# Nanobody substitutions at the surface of a bacterial nucleotidyl transferase domain

The surface that this nanobody covers on its target, a bacterial nucleotidyl transferase domain-containing protein, combines helices, strands and loops. Aromatic side chains there lie among acidic and amide groups.

Target sequence: MIKLLVLAGGFGTRLRSVVSDVPKALAPVNGVPFLRFQIENWVNQGLTSFVFLLHHQAQLVIDFLKSEKQDLFRNCEVNWIVESSPMGTGGAIANAVSVMNISGNFMVTNADTWLGTGIQALAQAESPAMAVVGVEDVRRYGGVLFDSGHVVSRFVEKSGLAQPGWINAGLYHLDVTLFRAWNQEPFSLETKSLFAWGANGILKAEPIETDFIDIGIPDDYFRFCRWMESQRASIL

Starting nanobody: QVQLQESGGGLVQAGGSLRLSCVASGRYANTNNIVWFRQAPGKERKFVAAIFFGDTNYAESVKGRFTISRDNAKNTVHLQMNSLKPEDTAVYYCHSQGVNPKFDYWGKGTQVTVSS

Co-folded model of the target and the binder:
């Protein structure tokens, strides 16, 4: 089974408008940590092997992961790596490939972005591949342009025009050969690797028609909470 | 395109059982959140049962007789209906509600008829 590497070590800026004193991935959704819904969604899509890449408030995440050992993770292999200093998203992945002796292909996801489905579809795309979702306004995220062969051609600046388009959904299908030249230095997957792969014509975009939520955005967090509440309302 | 398709309806005598299935198909289908509704002739569509991630809920009128379950391998949600009554006669619909309404999906329905 393909491994999912979960990027949960991002520098801990506060989510002050809604939650304080927890990592964003543990933000409560009507009293339930957001990450619980993430894991259940990943497990429901058939994933059974996880590596959590941690840094900021790692112990809080570890405590949560342990608490799910007999429930969500009852049939899963769960590991984590705690970094003593920030390595960037790319550095965290490269380090995990080395430390965990990962071979072949693997998946990577942000911990704080909800993507309603897409694991199996993206796993079928040729590495390196990135999930993209359609939004009404690309300005918050920056747009992704790709050709009819699904090859990424360009990334559009976040301060561009307010228009519908495709954005990076924070879910990737990668392989270990992409990290063989790593020099042990911190780097960003997003601002270094994705740009380089796009420029070299090897990055694939996988359009996924599903919900996308970034809980780092307060309006998105509230939309997700209301969605959970609306499920209870439709029962009545 | 995601599509929900119900099956397993039919005619059954009171006291009998039926098993409905809701299959989610399409490249981006999922069954995380499935709700069964039913609609009797001339009446409003009413809630029957729901599975929302790991949680299940039932309308009071079916509690103890109906069981909802998910088969992730087949992208299918089942509604096991036992001890059927004539009052259970309706078209049964499965429904999936997304965060964005553009990802709300309805099945076309399957008829259940319970004869006395």

Residues are numbered sequentially along each chain, without an antibody scheme, and all substitutions are in the binder. Every structure and outcome here is a computational prediction, not a measurement.

## Step 1: Gln97 to Leu and Val99 to Ile

In CDR3, Gln97 only grazes the target, while Val99 rests on target Asp211 and Trp227. Introduced into the binder, the pair gives an improved predicted affinity and is carried forward.

Ile99 keeps a backbone hydrogen bond to target Asp211 and also reaches target Ile213 and Phe224. The Leu97 backbone bonds to target Trp227 and Gln231. Fuller nonpolar packing and the new bonds may both contribute.

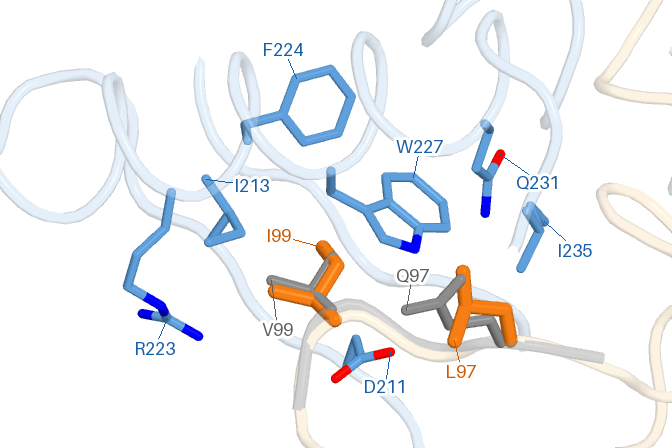
Gln97 to Leu and Val99 to Ile (old side chains gray, new orange) near target Ile213, Phe224, Trp227 and Gln231 (blue). Only one of the repeated predictions is pictured each time, with dashes for its possible hydrogen bonds; only those that persist from model to model count as bonds in the text.

## Step 2: Val35 to Ile and Leu97 to Thr

Val35 in CDR1 has no lasting target contact, and Leu97 lies against target Gln231. Note on this pair: predicted binding stays put, and the running best is unchanged.

Ile35 only brushes the target. Thr97 loses the backbone bonds but hydrogen-bonds to target Gln231, which may compensate.

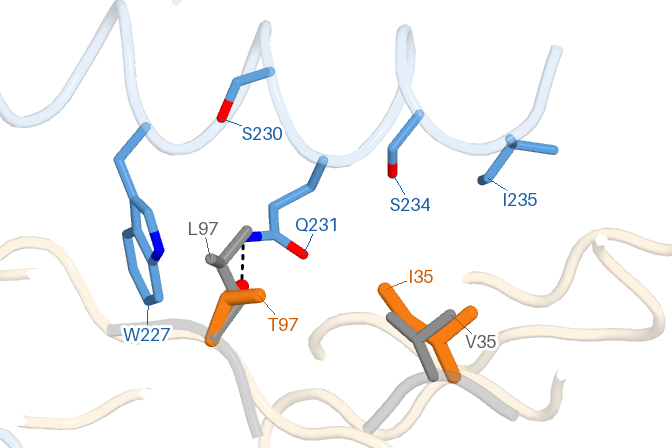
Val35 to Ile and Leu97 to Thr near target Trp227, Gln231 and Ser234.

## Step 3: Asn32 to Ala and Phe103 to Tyr

Asn32 in CDR1 hydrogen-bonds to target Asn41 and Asn44, and Phe103 in CDR3 covers the target loop from Glu209 to Asp211. In simulations of the complex, this variant is predicted to bind less favorably than the running best.

Tyr103 keeps the packing and bonds to the backbone of target Thr210, but Ala32 loses its hydrogen bonds. Removing the amide plausibly costs more than the hydroxyl returns.

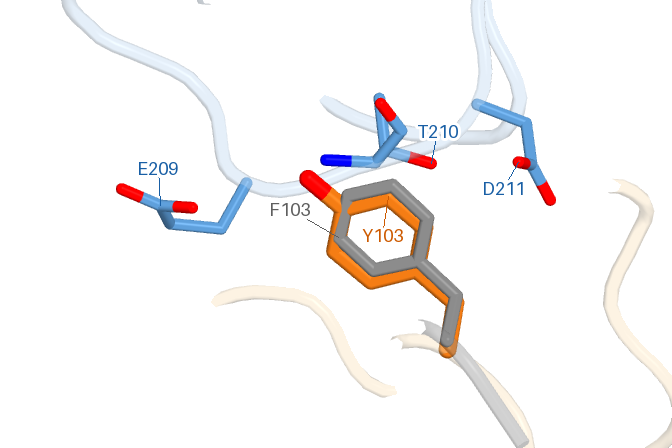
Phe103 to Tyr beside target Glu209, Thr210 and Asp211.

## Step 4: Asn33 to Ser and Ile99 to Met

Asn33 in CDR1 touches target Trp227 and Gln231, and Ile99 occupies the nonpolar patch of target Ile213, Phe224 and Trp227. Together, these substitutions compromise the predicted affinity.

Ser33 trades its packing for a hydrogen bond to target Gln231, Met99 extends to target Trp114, and binder Leu97 loses its bond to target Trp227. A looser hold on Trp227 may outweigh the added reach.

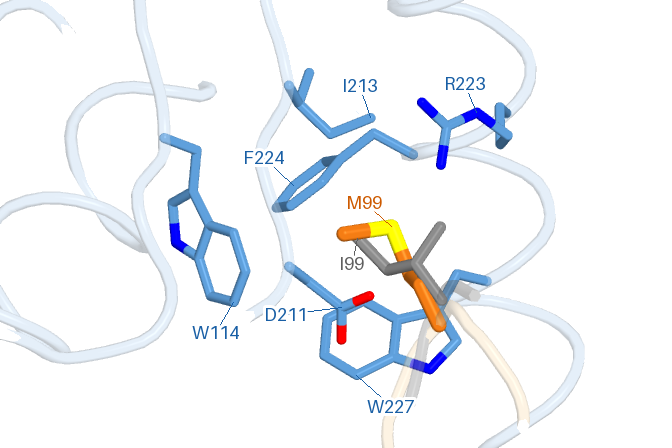
Ile99 to Met among target Trp114, Ile213, Phe224 and Trp227.

## Step 5: Asn57 to Gly and Leu97 to Ile

Asn57 in CDR2 skims target Arg232, and the Leu97 backbone bonds to target Trp227 and Gln231. Note on these substitutions: computed binding is about level, so neither is kept.

Gly57 is scarcely in contact, and Ile97 still leans on target Gln231 without the backbone bonds. The contacts do not explain why that loss is tolerated.

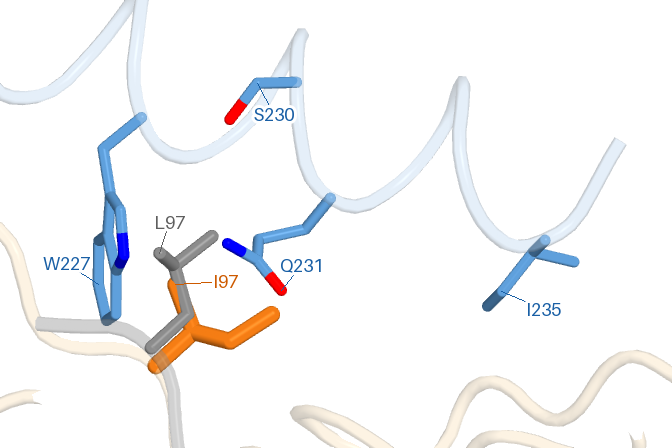
Leu97 to Ile near target Trp227, Ser230 and Gln231.

## Step 6: Asn33 to Leu and Asn57 to Val

Asn33 sits against target Trp227 and Gln231, while Asn57 hardly reaches target Arg232. In the modelled complex, the variant is expected to bind less favorably than the running best.

Val57 gains target Ile235 and Leu236, but Leu33 retains only target Trp227, to which binder Leu97 no longer bonds. The new nonpolar contacts apparently fail to offset these changes.

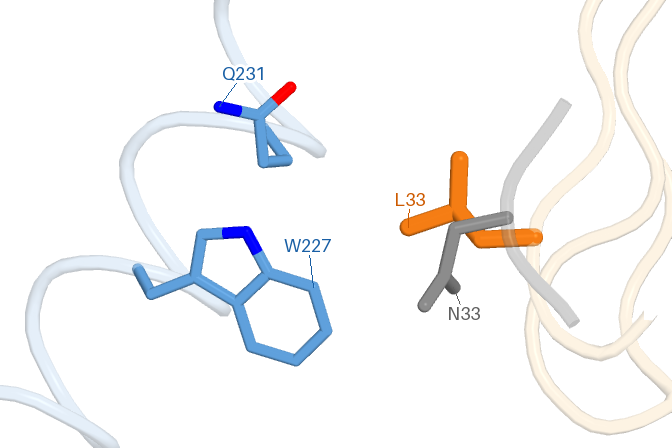
Asn33 to Leu beside target Trp227 and Gln231.

## Step 7: Tyr28 to Gln and Ile99 to Tyr

Tyr28 in CDR1 lies on target Ala121, Ile208 and Glu209 and bonds to the backbone of target Pro207. Ile99 fills the nonpolar patch. Introduced into the binder, the pair severely compromises predicted affinity.

The variant cannot be placed reliably, so its contacts are unknown. Removing one well-packed ring while adding another at a snug site may spoil the fit.

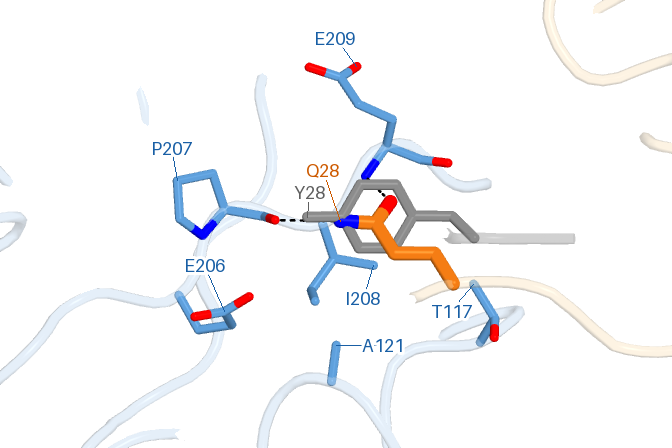
Tyr28 to Gln with target Ala121, Pro207, Ile208 and Glu209.

## Step 8: Gly54 to Ser and Asn57 to Glu

In CDR2, Gly54 bonds to target Glu40 through its backbone, and Asn57 makes only glancing contact with target Arg232. Note on this pair: predicted binding goes up, and both substitutions join the running best.

Ser54 adds a side-chain hydrogen bond to target Glu40. Glu57 forms a salt bridge with target Arg232 and touches target Ile235. Each gives a charged target residue a complementary partner, a likely source of the gain.

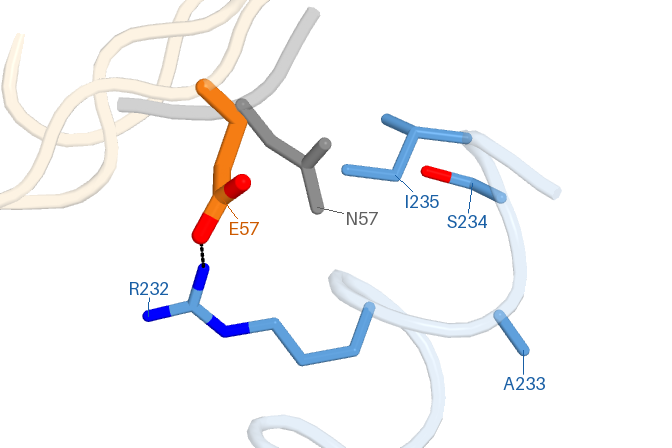
Asn57 to Glu near target Arg232 and Ile235.

## Step 9: Arg27 to Tyr and Ile99 to Gln

Arg27 in CDR1 touches target Ala121 and forms a salt bridge with target Glu206, while Ile99 holds the nonpolar patch. In simulations, this variant is predicted to bind far less favorably than the running best.

Tyr27 loses the salt bridge. Gln99 bonds to target Arg223 but leaves target Ile213 and Phe224. Lost charge pairing and lost hydrophobic contact probably both matter.

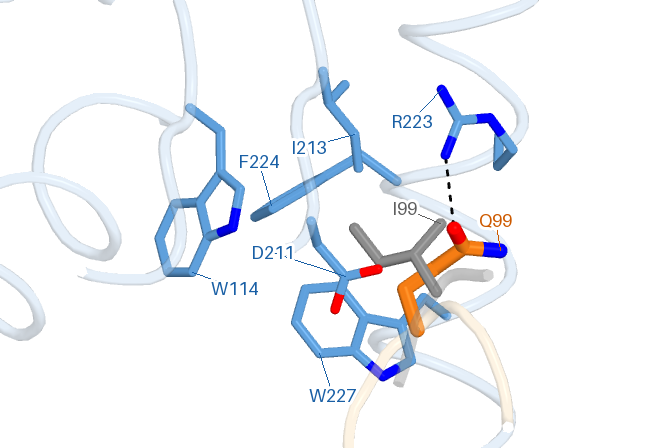
Ile99 to Gln among target Ile213, Arg223, Phe224 and Trp227.

## Step 10: Phe52 to Asn and Ile99 to Tyr

Phe52 in CDR2 spans target Gln231, Arg232 and Ile235, and Ile99 contacts target Asp211 and the nonpolar patch. With both substitutions introduced, expected affinity is greatly compromised.

Tyr99 keeps those contacts and bonds to target Arg223, but Asn52 scarcely meets the target, and binder Phe53 leaves target Trp227. Weaker CDR2 packing, perhaps aggravated by the bulk of Tyr99, is a plausible cause.

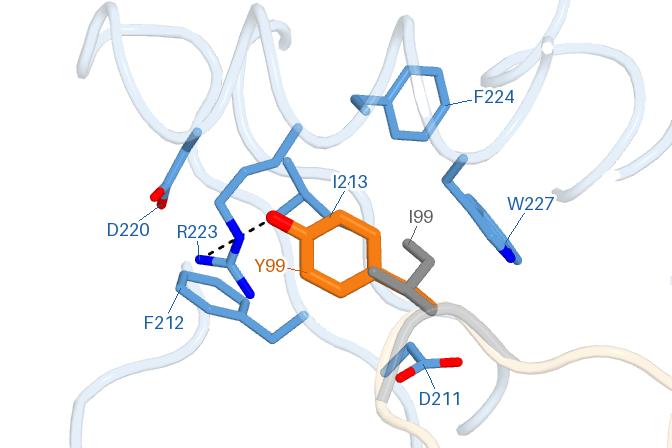
Ile99 to Tyr among target Asp211, Arg223, Phe224 and Trp227.

## Step 11: Ile99 to His and Phe103 to His

Ile99 and Phe103 both touch target Asp211, from the nonpolar patch and the adjoining loop respectively. Note on the two histidines: predicted binding goes down sharply.

No dependable arrangement of the complex emerges. Polar imidazole rings may be poor replacements for these hydrophobic side chains.

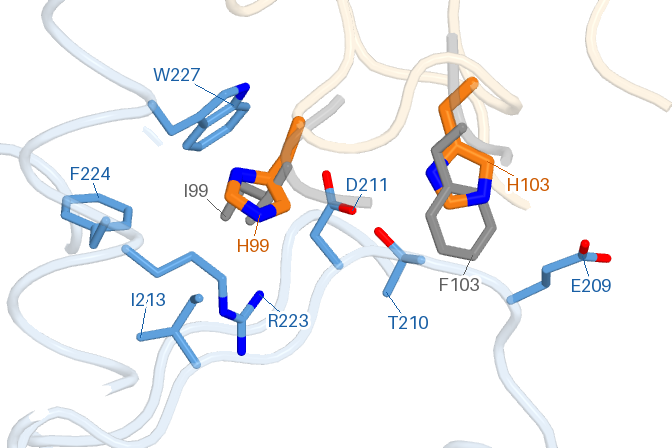
Ile99 to His and Phe103 to His with target Glu209, Asp211, Ile213 and Trp227.

## Step 12: Phe53 to Asn and Ile99 to Lys

Phe53 in CDR2 nestles among target Phe37, Glu40, Trp114, Trp227 and Met228, sharing Trp227 with binder Ile99. In complex with the target, the variant is computed to bind much less favorably than the running best.

Its position on the target is uncertain. An amide and a charge would likely be costly to bury on these largely nonpolar surfaces.

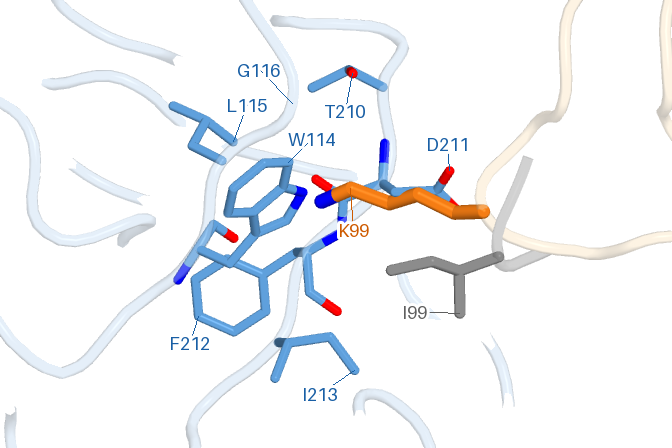
Ile99 to Lys, superimposed on the earlier design's pose, near target Trp114, Asp211 and Ile213.

## Step 13: Phe53 to Trp and Leu97 to Ile

Phe53 sits in the target's aromatic cluster, and Leu97 bonds to target Trp227 and touches target Gln231. Introduced together, the substitutions leave computed affinity heavily compromised.

Trp53 keeps the old partners and adds target Asn41, while Ile97 loses target Gln231. These contacts hardly explain so large a drop. Ile97 is tolerated in step 5, so crowding by the indole is possible, though it is not tested alone.

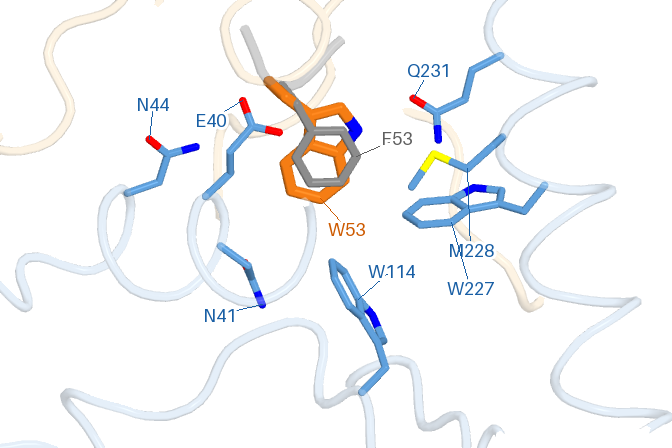
Phe53 to Trp among target Glu40, Asn41, Trp114 and Trp227.

## Step 14: Arg27 to Asp and Ile99 to Leu

Arg27 pairs with target Glu206, and Ile99 reaches target Phe224 in the nonpolar patch. Note on this pair: modelled binding goes down.

Asp27 has no persistent contact, and Leu99 exchanges target Phe224 for Arg223. The broken salt bridge, the altered branching or both may be responsible.

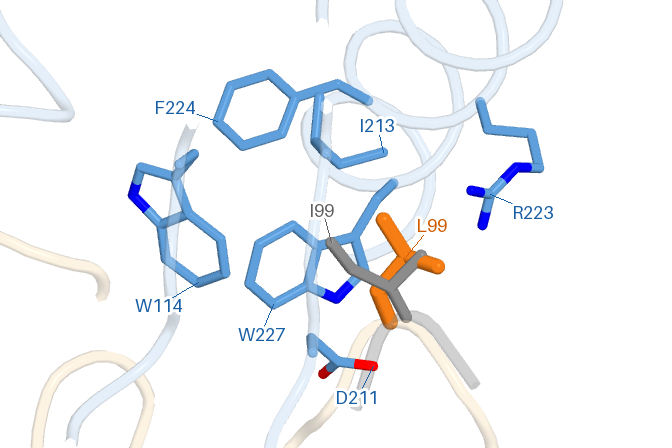
Ile99 to Leu among target Ile213, Arg223, Phe224 and Trp227.

## Step 15: Asn32 to Gln and Ser54 to Asp

Asn32 hydrogen-bonds to target Asn41 and Asn44, and Ser54 to target Glu40. In the simulated complex, this variant is predicted to bind less favorably than the running best.

Gln32 holds only target Asn44. Asp54 gains a salt bridge with target Arg36 but lies near target Glu40 and Asp71. Repulsion and the lost hydrogen bonds probably outweigh the bridge.

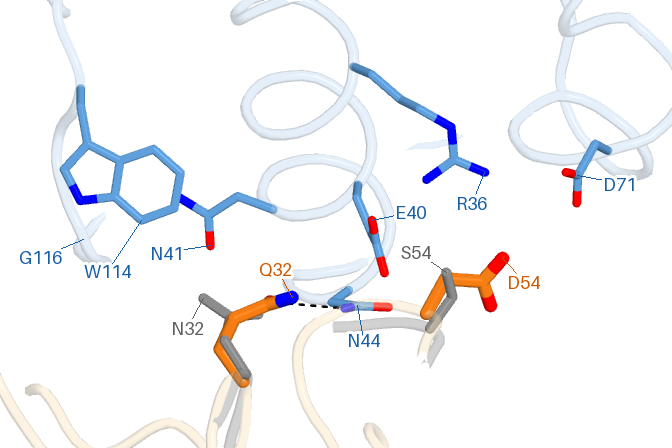
Asn32 to Gln and Ser54 to Asp near target Arg36, Glu40, Asn44 and Asp71.

## Step 16: Asn33 to Tyr and Phe52 to Lys

Asn33 now touches only target Gln231, and Phe52 rests on target Gln231, Arg232 and Ile235. Introduced into the binder, the pair improves predicted affinity and is kept.

Tyr33 lies against target Trp227 and Ala233 and bonds to the latter's backbone. Lys52 bonds to the backbone of target Met228 and Glu229, and binder Val35 and Phe47 gain target Ala233. This new grip seems to outweigh losses that include the side-chain bonds from binder Asn32 to target Asn44 and from binder Ser54 to target Glu40.

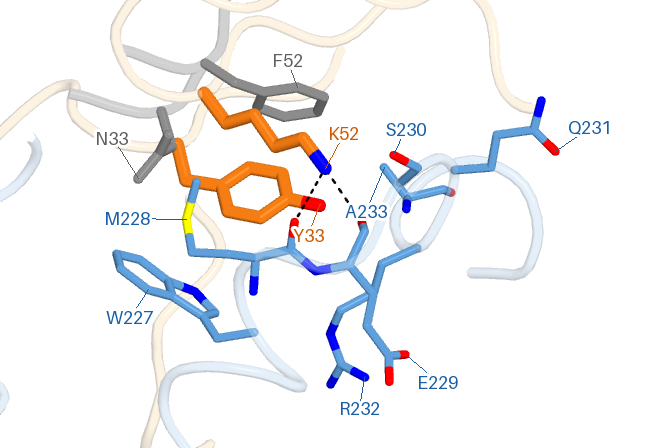
Asn33 to Tyr and Phe52 to Lys beside target Trp227, Met228, Glu229 and Ala233.

## The resulting design

The best design carries Tyr33, Lys52, Ser54, Glu57, Leu97 and Ile99, from steps 1, 8 and 16, and is predicted to bind far better than the starting nanobody.

Final sequence: QVQLQESGGGLVQAGGSLRLSCVASGRYANTNYIVWFRQAPGKERKFVAAIKFSDTEYAESVKGRFTISRDNAKNTVHLQMNSLKPEDTAVYYCHSLGINPKFDYWGKGTQVTVSS

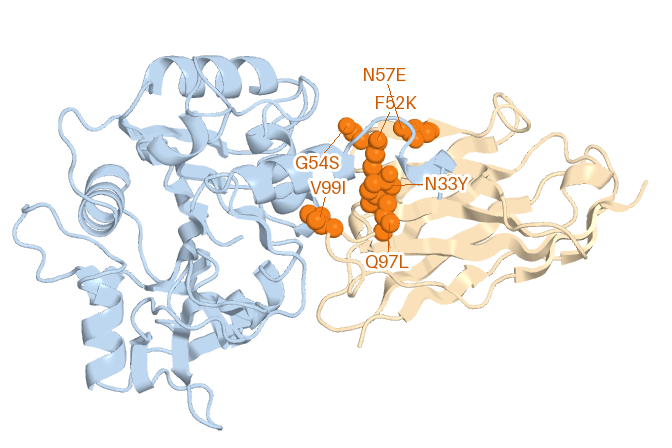
The final complex, with the target pale blue, the binder pale orange and side chains that differ from the start as orange spheres.

## What the target wants from a binder

Because the substitutions come in pairs, preferences at single positions are inferences. The predictions favor a hydrophobic core around target Trp227: a compact, branched Ile99 on the nonpolar patch, Phe53 in the aromatic cluster, and Tyr33 and Leu97 alongside. The rings of binder Tyr28 and Phe103 cover the target loop around Glu209.

Around this core, they favor matched polar groups: Arg27 opposite target Glu206, the short amide of Asn32 at target Asn41, and a small, neutral Ser54 beside target Glu40. Binder Lys52 and Glu57 bond to the target backbone, with Glu57 meeting target Gln231 in the final model in place of its earlier salt bridge.

The predictions disfavor variants with polar, charged or aromatic side chains at binder position 99, and even methionine and leucine there appear only in poorer designs. They also argue against asparagine or tryptophan at binder position 53, an acid at 54, and replacing Arg27, Tyr28 or Asn32.